# Fitting a minibinder to a Haloprofundus DUF7344 protein

How does a small helical protein grip a surface where oily side chains lie among polar and charged ones? It must cover the greasy parts while giving partners to the polar groups it takes away from water. Our target, a DUF7344 domain-containing protein from Haloprofundus, poses this problem.

Target sequence: MTHDDTRTTEAIPPRVQLNGVFVTLASTTRRWLLLDLIERSPREERTVSEELAAVWGVDRGRVQTQLRHVHLPKLVAAGYVQWDETTGEIRRGPALSEVEPVLQLLDDNADSLPGRWP

Starting binder, 64 residues: PSEIEEFLRILVAVVRKLRRSGSPEKRELADELASYVEELLREMGIGITYEEYAERLDREARRQ

Modelled complex:
Amino acid sequence: MTHDDTRTTEAIPPRVQLNGVFVTLASTTRRWLLLDLIERSPREERTVSEELAAVWGVDRGRVQTQLRHVHLPKLVAAGYVQWDETTGEIRRGPALSEVEPVLQLLDDNADSLPGRWP
Amino acid sequence: PSEIEEFLRILVAVVRKLRRSGSPEKRELADELASYVEELLREMGIGITYEEYAERLDREARRQ
Repeated sequence: MTHDDTRTTEAIPPRVQLNGVFVTLASTTRRWLLLDLIERSPREERTVSEELAAVWGVDRGRVQTQLRHVHLPKLVAAGYVQWDETTGEIRRGPALSEVEPVLQLLDDNADSLPGRWP
Repeated sequence: PSEIEEFLRILVAVVRKLRRSGSPEKRELADELASYVEELLREMGIGITYEEYAERLDREARRQ
């Protein structure tokens, strides 16, 4: 008997929350960072920017600008990361465990993809 | 293609891989993932099923 035999009216999130999950995961940068934080937490913003820039062959400064102004705010709002803007520390957030199974499923099966994963 | 379109292709490829396995467990995961594809399509204003979307991708591949 599972807990699911109990009516779970508060457990059904609004459609907005479900949409937020996949919109958040639609970015290669955000997927890369979440997978990285699952393996290595905490991370340092400058170091993450350098690694992303090296992996994708792009300018580190541009990566850091996008990370600070676009990606980290979205991940913080979703609860997937905690970010100290002063120190540059990036840690797992309290909601990361909710998307970890999806990320792991995709990561485990990425070898069938025509492009680069994440 | 946009990052969202690229992600949709990733999801479709994983659904197909899981379905080919023949494992009941993996088929169940594939069905769940297909439902997430449909949610993302709806967010984009596209009201078609996973199967309809996957067929569109196949048609695109055949024209090339």

All structures here are computed, and every effect comes from a model's assessment of the interface, not from measurement. Each step edits the running best. Edited residues are the binder's, and the residues they touch are the target's.

## Step 1: L11→F, Y36→D

Q: L11, in the binder's first helix, contacts target F22 and L106; Y36, in the second, also meets F22. Does this variant hold on as well as before?

A: No, predicted binding is far weaker, and no reliable pose emerges. Phenylalanine may crowd F22, or aspartate may cover it poorly.

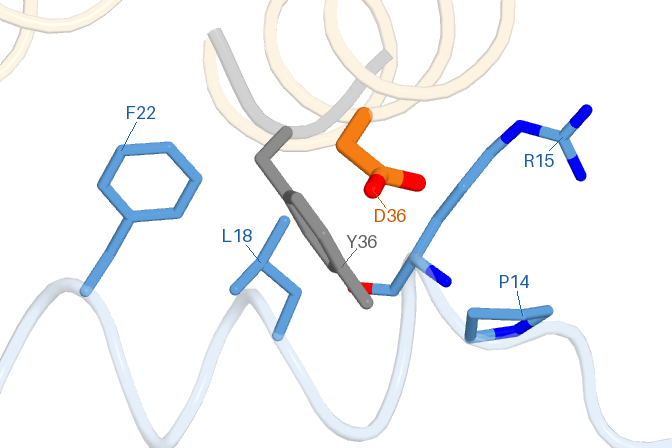
Y36→D near target R15, L18 and F22, with the old side chain gray, the new one orange and target residues blue. Here and below, any dashes link polar atoms that lie close in one sampled model; the text counts only contacts that most of the models share.

## Step 2: E3→T, F7→Y

Q: In the first helix, E3 hydrogen-bonds to the target's T28 backbone, while F7 nestles among F22, L25, A26, R31 and L106. What is the net effect of these edits?

A: A large predicted loss, with no dependable placement. Threonine may fall short of T28, and tyrosine's hydroxyl may be costly to bury.

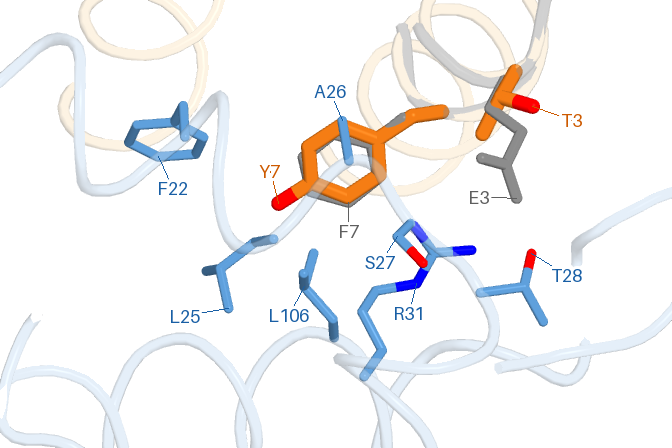
F7→Y and E3→T, laid onto the earlier pose, near target F22, A26 and T28.

## Step 3: F7→I, V14→A, Y36→H

Q: F7 and Y36 share target F22, and first-helix V14 touches L106 and N109. Are these edits worth making?

A: Probably not; binding is predicted to fall sharply, and the pose is uncertain. All three side chains shrink, plausibly leaving gaps.

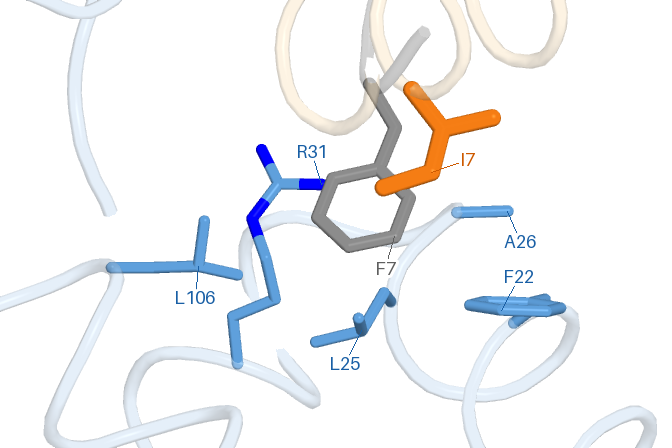
F7→I among target F22, L25, A26, R31 and L106.

## Step 4: Y36→K, E39→Y

Q: Y36 rests on target F22, while E39, a turn along, only grazes R15, L18 and N19. Would binding suffer?

A: No, predicted binding improves, making this the running best. K36 lies against L18 and F22 and hydrogen-bonds to N19 and the R15 backbone; Y39 leans on N19. Lysine's oily stem and polar tip seem suited to this boundary, though either edit could supply the gain.

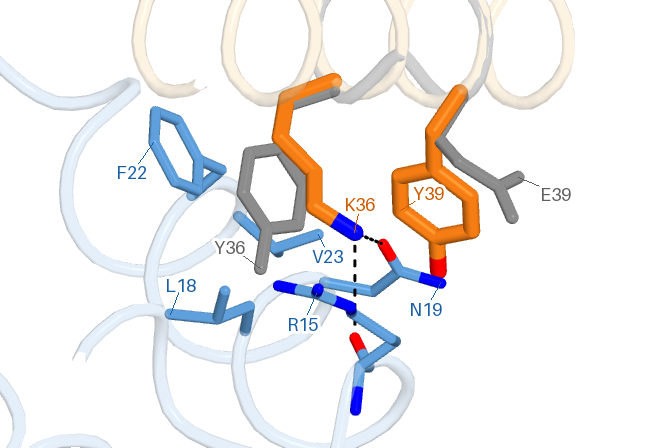
Y36→K and E39→Y near target R15, L18, N19 and F22, with the old binder laid onto the new pose.

## Step 5: E3→Y, R9→M, L29→E

Q: E3 bonds to target T28, first-helix R9 has no steady partner, and second-helix L29 brushes L105. Would these edits be worth keeping?

A: No, predicted binding declines steeply. Y3 rests on A26 instead of bonding to T28, the pose shifts, and binder K36 loses both hydrogen bonds. The new packing probably cannot repay those losses.

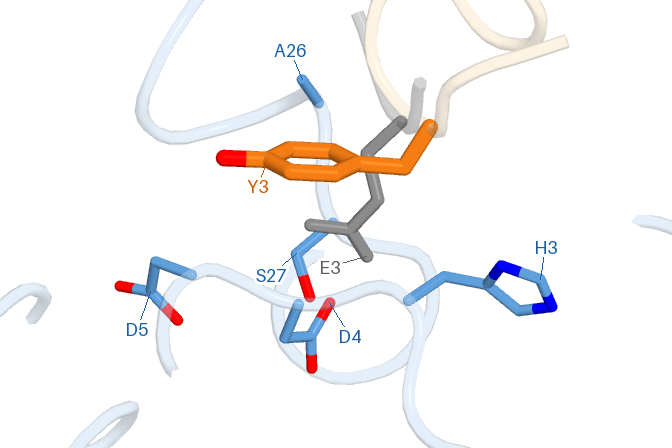
E3→Y near target A26 and S27, with the old binder laid onto the new pose.

## Step 6: I4→A, K36→Y

Q: First-helix I4 skims target A26; K36 engages R15, L18, N19 and F22. Do these edits damage binding?

A: They do, badly, in the model. The binder shifts, and A4 reaches F22 while binder L11 and L33 leave it. Y36 only grazes L18 and V21, suggesting that lysine helped fix the pose.

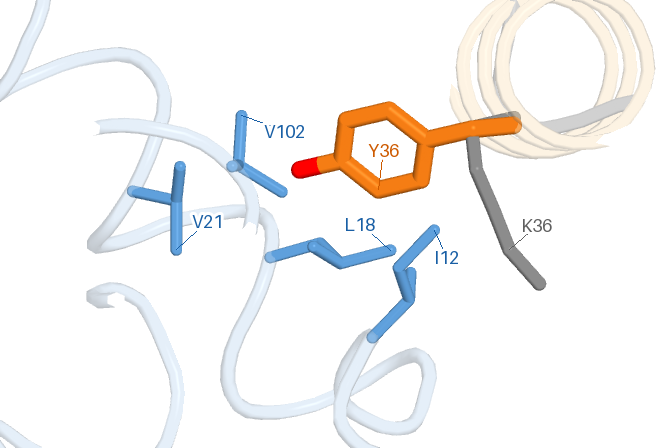
K36→Y near target L18 and V21, with the old binder laid onto the new pose.

## Step 7: F7→G, E28→D, K36→D

Q: F7 and K36 both touch target F22; second-helix E28 has no regular contact. Does the variant hold on as well?

A: No, its predicted grip is far weaker, with no trustworthy pose. Glycine removes the ring and favors helices poorly, while aspartate lacks lysine's reach; both may hurt.

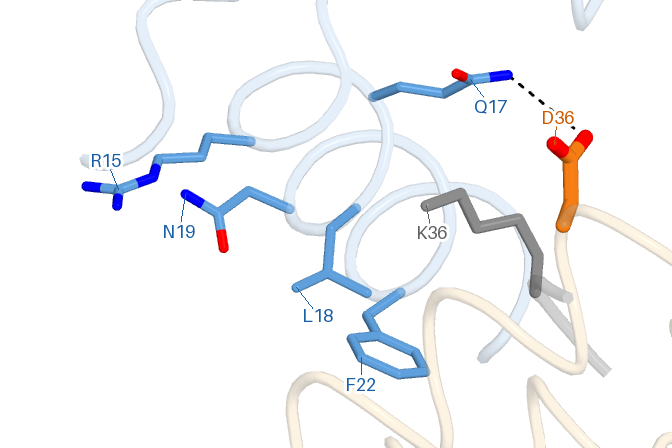
K36→D near target R15, L18, N19 and F22.

## Step 8: E28→R, L33→Y, L40→F

Q: E28 lacks a partner. Along the same helix, L33 touches target F22 and L105, and L40 touches F22 and V23. What is the net effect?

A: A large predicted loss. Both rings keep those partners, but binder L11 leaves L106, V14 leaves N109, and K17 trades its D111 salt bridge for a hydrogen bond to N109. Extra bulk may displace the first helix.

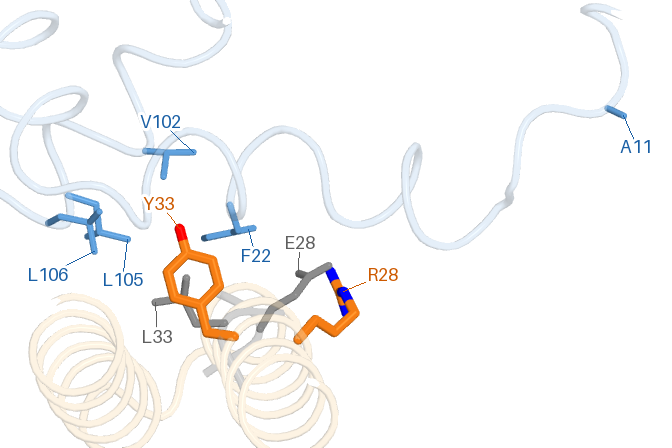
L33→Y and E28→R, with target F22, L105 and L106.

## Step 9: E32→M, K36→E, L40→V

Q: Second-helix E32 grazes target R15, K36 bonds to R15 and N19, and L40 covers F22 and V23. Worth changing?

A: Probably not; a steep fall is predicted. M32 finds I12 and P13, but E36 retains only its packing, and V40 scarcely reaches F22. Lost hydrogen bonds and thinner coverage are plausible causes.

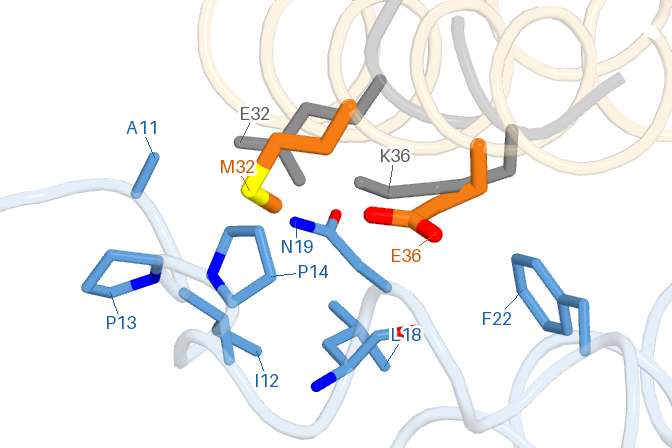
K36→E and E32→M near target I12, P13, L18 and F22.

## Step 10: I4→T, I10→M, M44→E

Q: I4 skims target A26, first-helix I10 touches W117, and second-helix M44 has no lasting contact. Would binding suffer?

A: No, it is predicted to improve, giving a new running best. M10 spans L113, P114 and W117, and binder K17 hydrogen-bonds to N109 and S112, although L11 and V14 leave L106. Flexible methionine may fit this loop better, but T4 and E44 could contribute despite gaining no contacts.

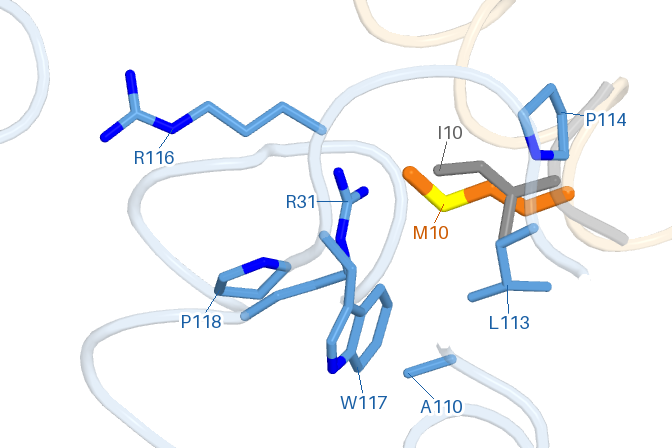
I10→M beside target L113, P114 and W117.

## Step 11: L29→E, E32→D, L40→I

Q: L29 now rests on target L105, E32 has no steady partner, and L40 covers F22 and V23. Would these edits be worth keeping?

A: No, predicted binding declines. I40 retains both partners, but E29 leaves L105. Losing that oily contact may matter, even though binder L18 picks it up.

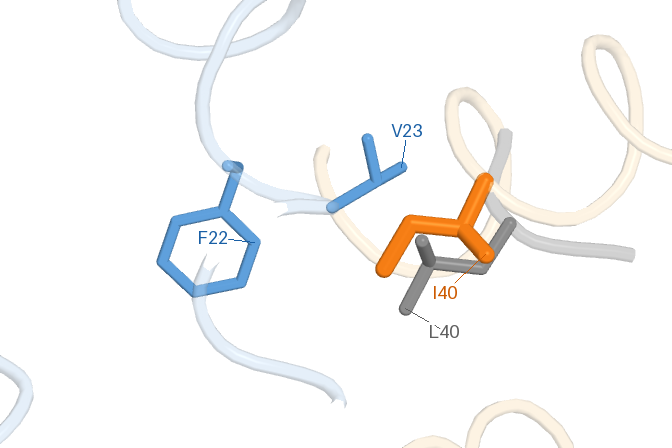
L40→I beside target F22 and V23.

## Step 12: F7→M, K36→I

Q: F7 fills its target pocket, while K36 touches F22 and bonds to N19. Do these edits damage binding?

A: They do; the predicted loss is large. M7 misses L106, and I36 touches L18 and F22 but cannot bond to N19. Binder E3 and K17 each lose a hydrogen bond too. Greasiness alone seems insufficient.

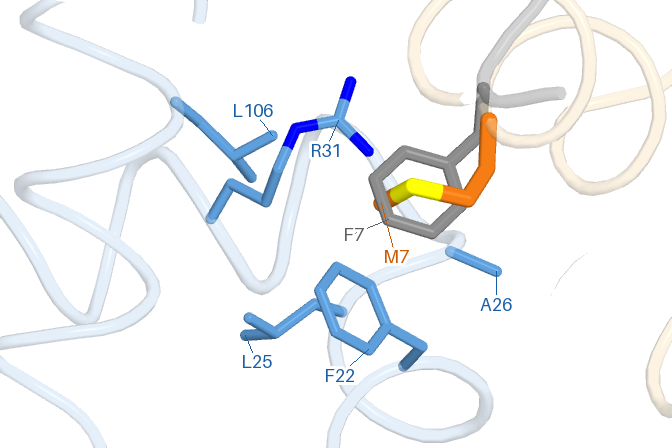
F7→M among target F22, L25, A26, R31 and L106.

## Step 13: F7→H, E32→A, L40→E

Q: F7 and L40 both contact target F22, while E32 remains unpartnered. Does the variant hold on as well?

A: No, modelled binding is far poorer, with no convincing pose. Polar replacements at 7 and 40 probably suit the oily surface badly.

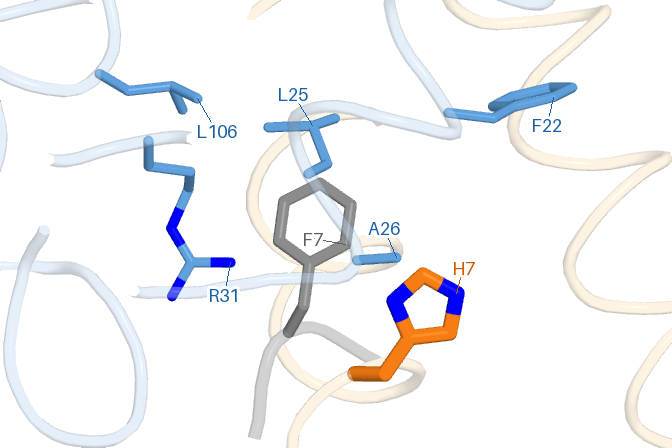
F7→H among target F22, L25, A26, R31 and L106.

## Step 14: E3→K, R9→Q, E32→H

Q: E3 now bonds to both backbone and side chain of target T28, R9 brushes P114, and E32 is free. What is the net effect?

A: A large predicted loss. H32 gains I12, but K3 merely grazes A26. Lysine cannot accept hydrogen bonds as glutamate does, which may explain the fall.

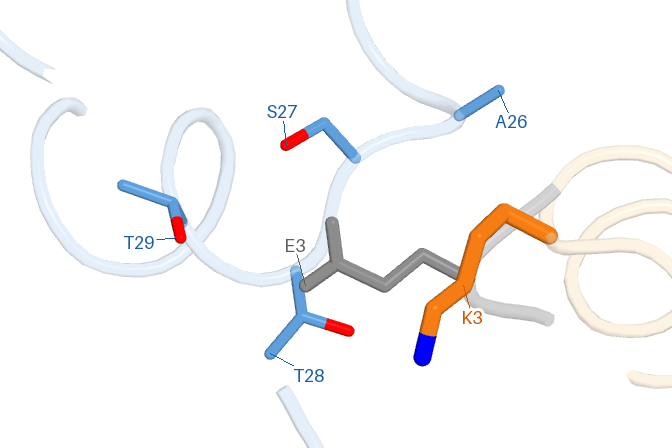
E3→K near target A26, S27 and T28.

## Step 15: A13→I, K17→W, K36→T

Q: First-helix A13 skims target S112, L113 and P114. K17 bonds to N109 and S112, and K36 to N19. Are these edits worthwhile?

A: Probably not; predicted binding drops sharply and the pose is unresolved. Removing both lysines likely sacrifices their hydrogen bonds, and the added bulk may crowd the loop.

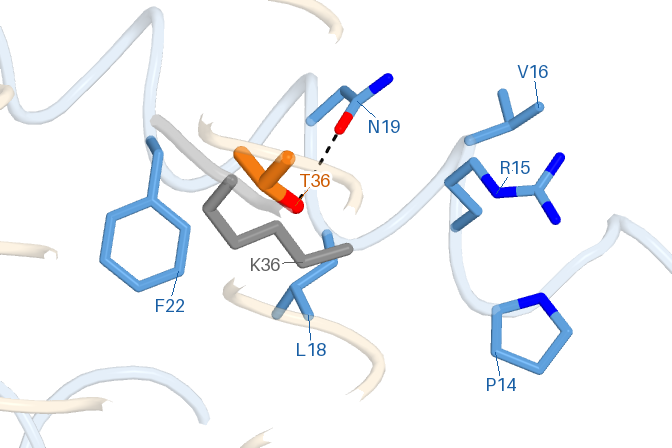
K36→T near target L18, N19 and F22.

## Step 16: L8→V, E25→R, E32→I

Q: L8 in the first helix and E25 and E32 in the second all lack steady target contacts. Would binding suffer?

A: No, predicted binding improves, and this becomes the running best. I32 only brushes target L18, while binder E3 and T4 settle against S27 and A26. The edited residues' contacts do not explain the gain.

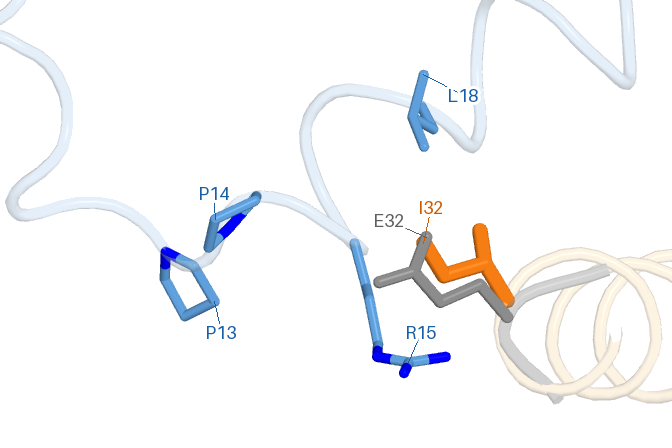
E32→I near target R15 and L18.

## Step 17: E3→Q, T4→N, F7→M

Q: E3 bonds to target T28, T4 rests on A26, and F7 occupies its pocket. Would these edits be worth keeping?

A: No, predicted binding declines greatly. Q3 touches A26 and S27 without bonding to T28, N4 loosens from A26, and M7 misses R31 and L106. Glutamate's charge and phenylalanine's ring may both matter.

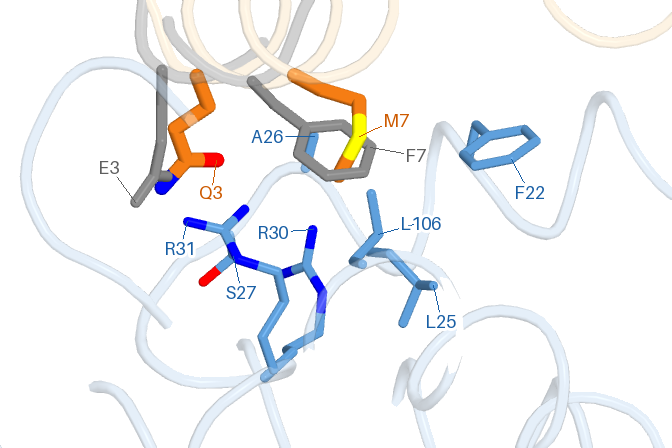
F7→M and E3→Q near target F22, T28, R31 and L106.

## What this target wants

The best design comes from step 16 and carries the edits of steps 4, 10 and 16. It is predicted to bind far better than the start, with a confidently modelled interface.

Final binder: PSETEEFVRMLVAVVRKLRRSGSPRKRELADILASKVEYLLREEGIGITYEEYAERLDREARRQ

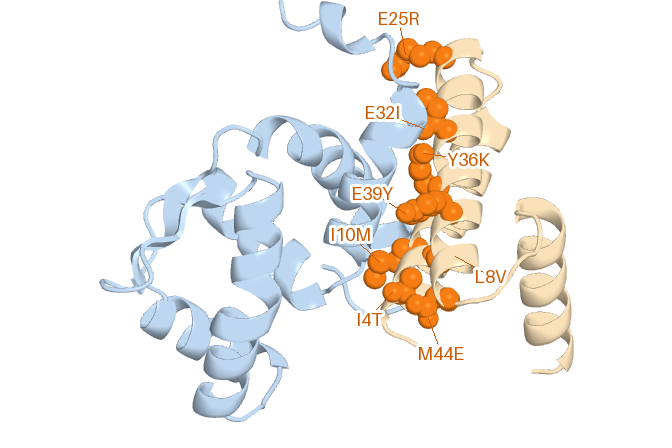
The final complex, with the target pale blue, the binder pale orange and side chains that differ from the start as orange spheres.

The predictions favor an oily center around target F22, formed by binder F7, L11, L33 and L40. Nearby, they favor flexible M10 against the L113, P114 and W117 loop, and V14 against L105.

At the rim, they favor long polar side chains: binder E3 bonding to target T28, K17 to N109, and K36 to N19, with Y39 packed alongside.

They disfavor replacing F7, E3 or K36, enlarging L33 and L40 together, and shortening or charging position 40. Because every step combines edits, these preferences remain inferences about individual positions.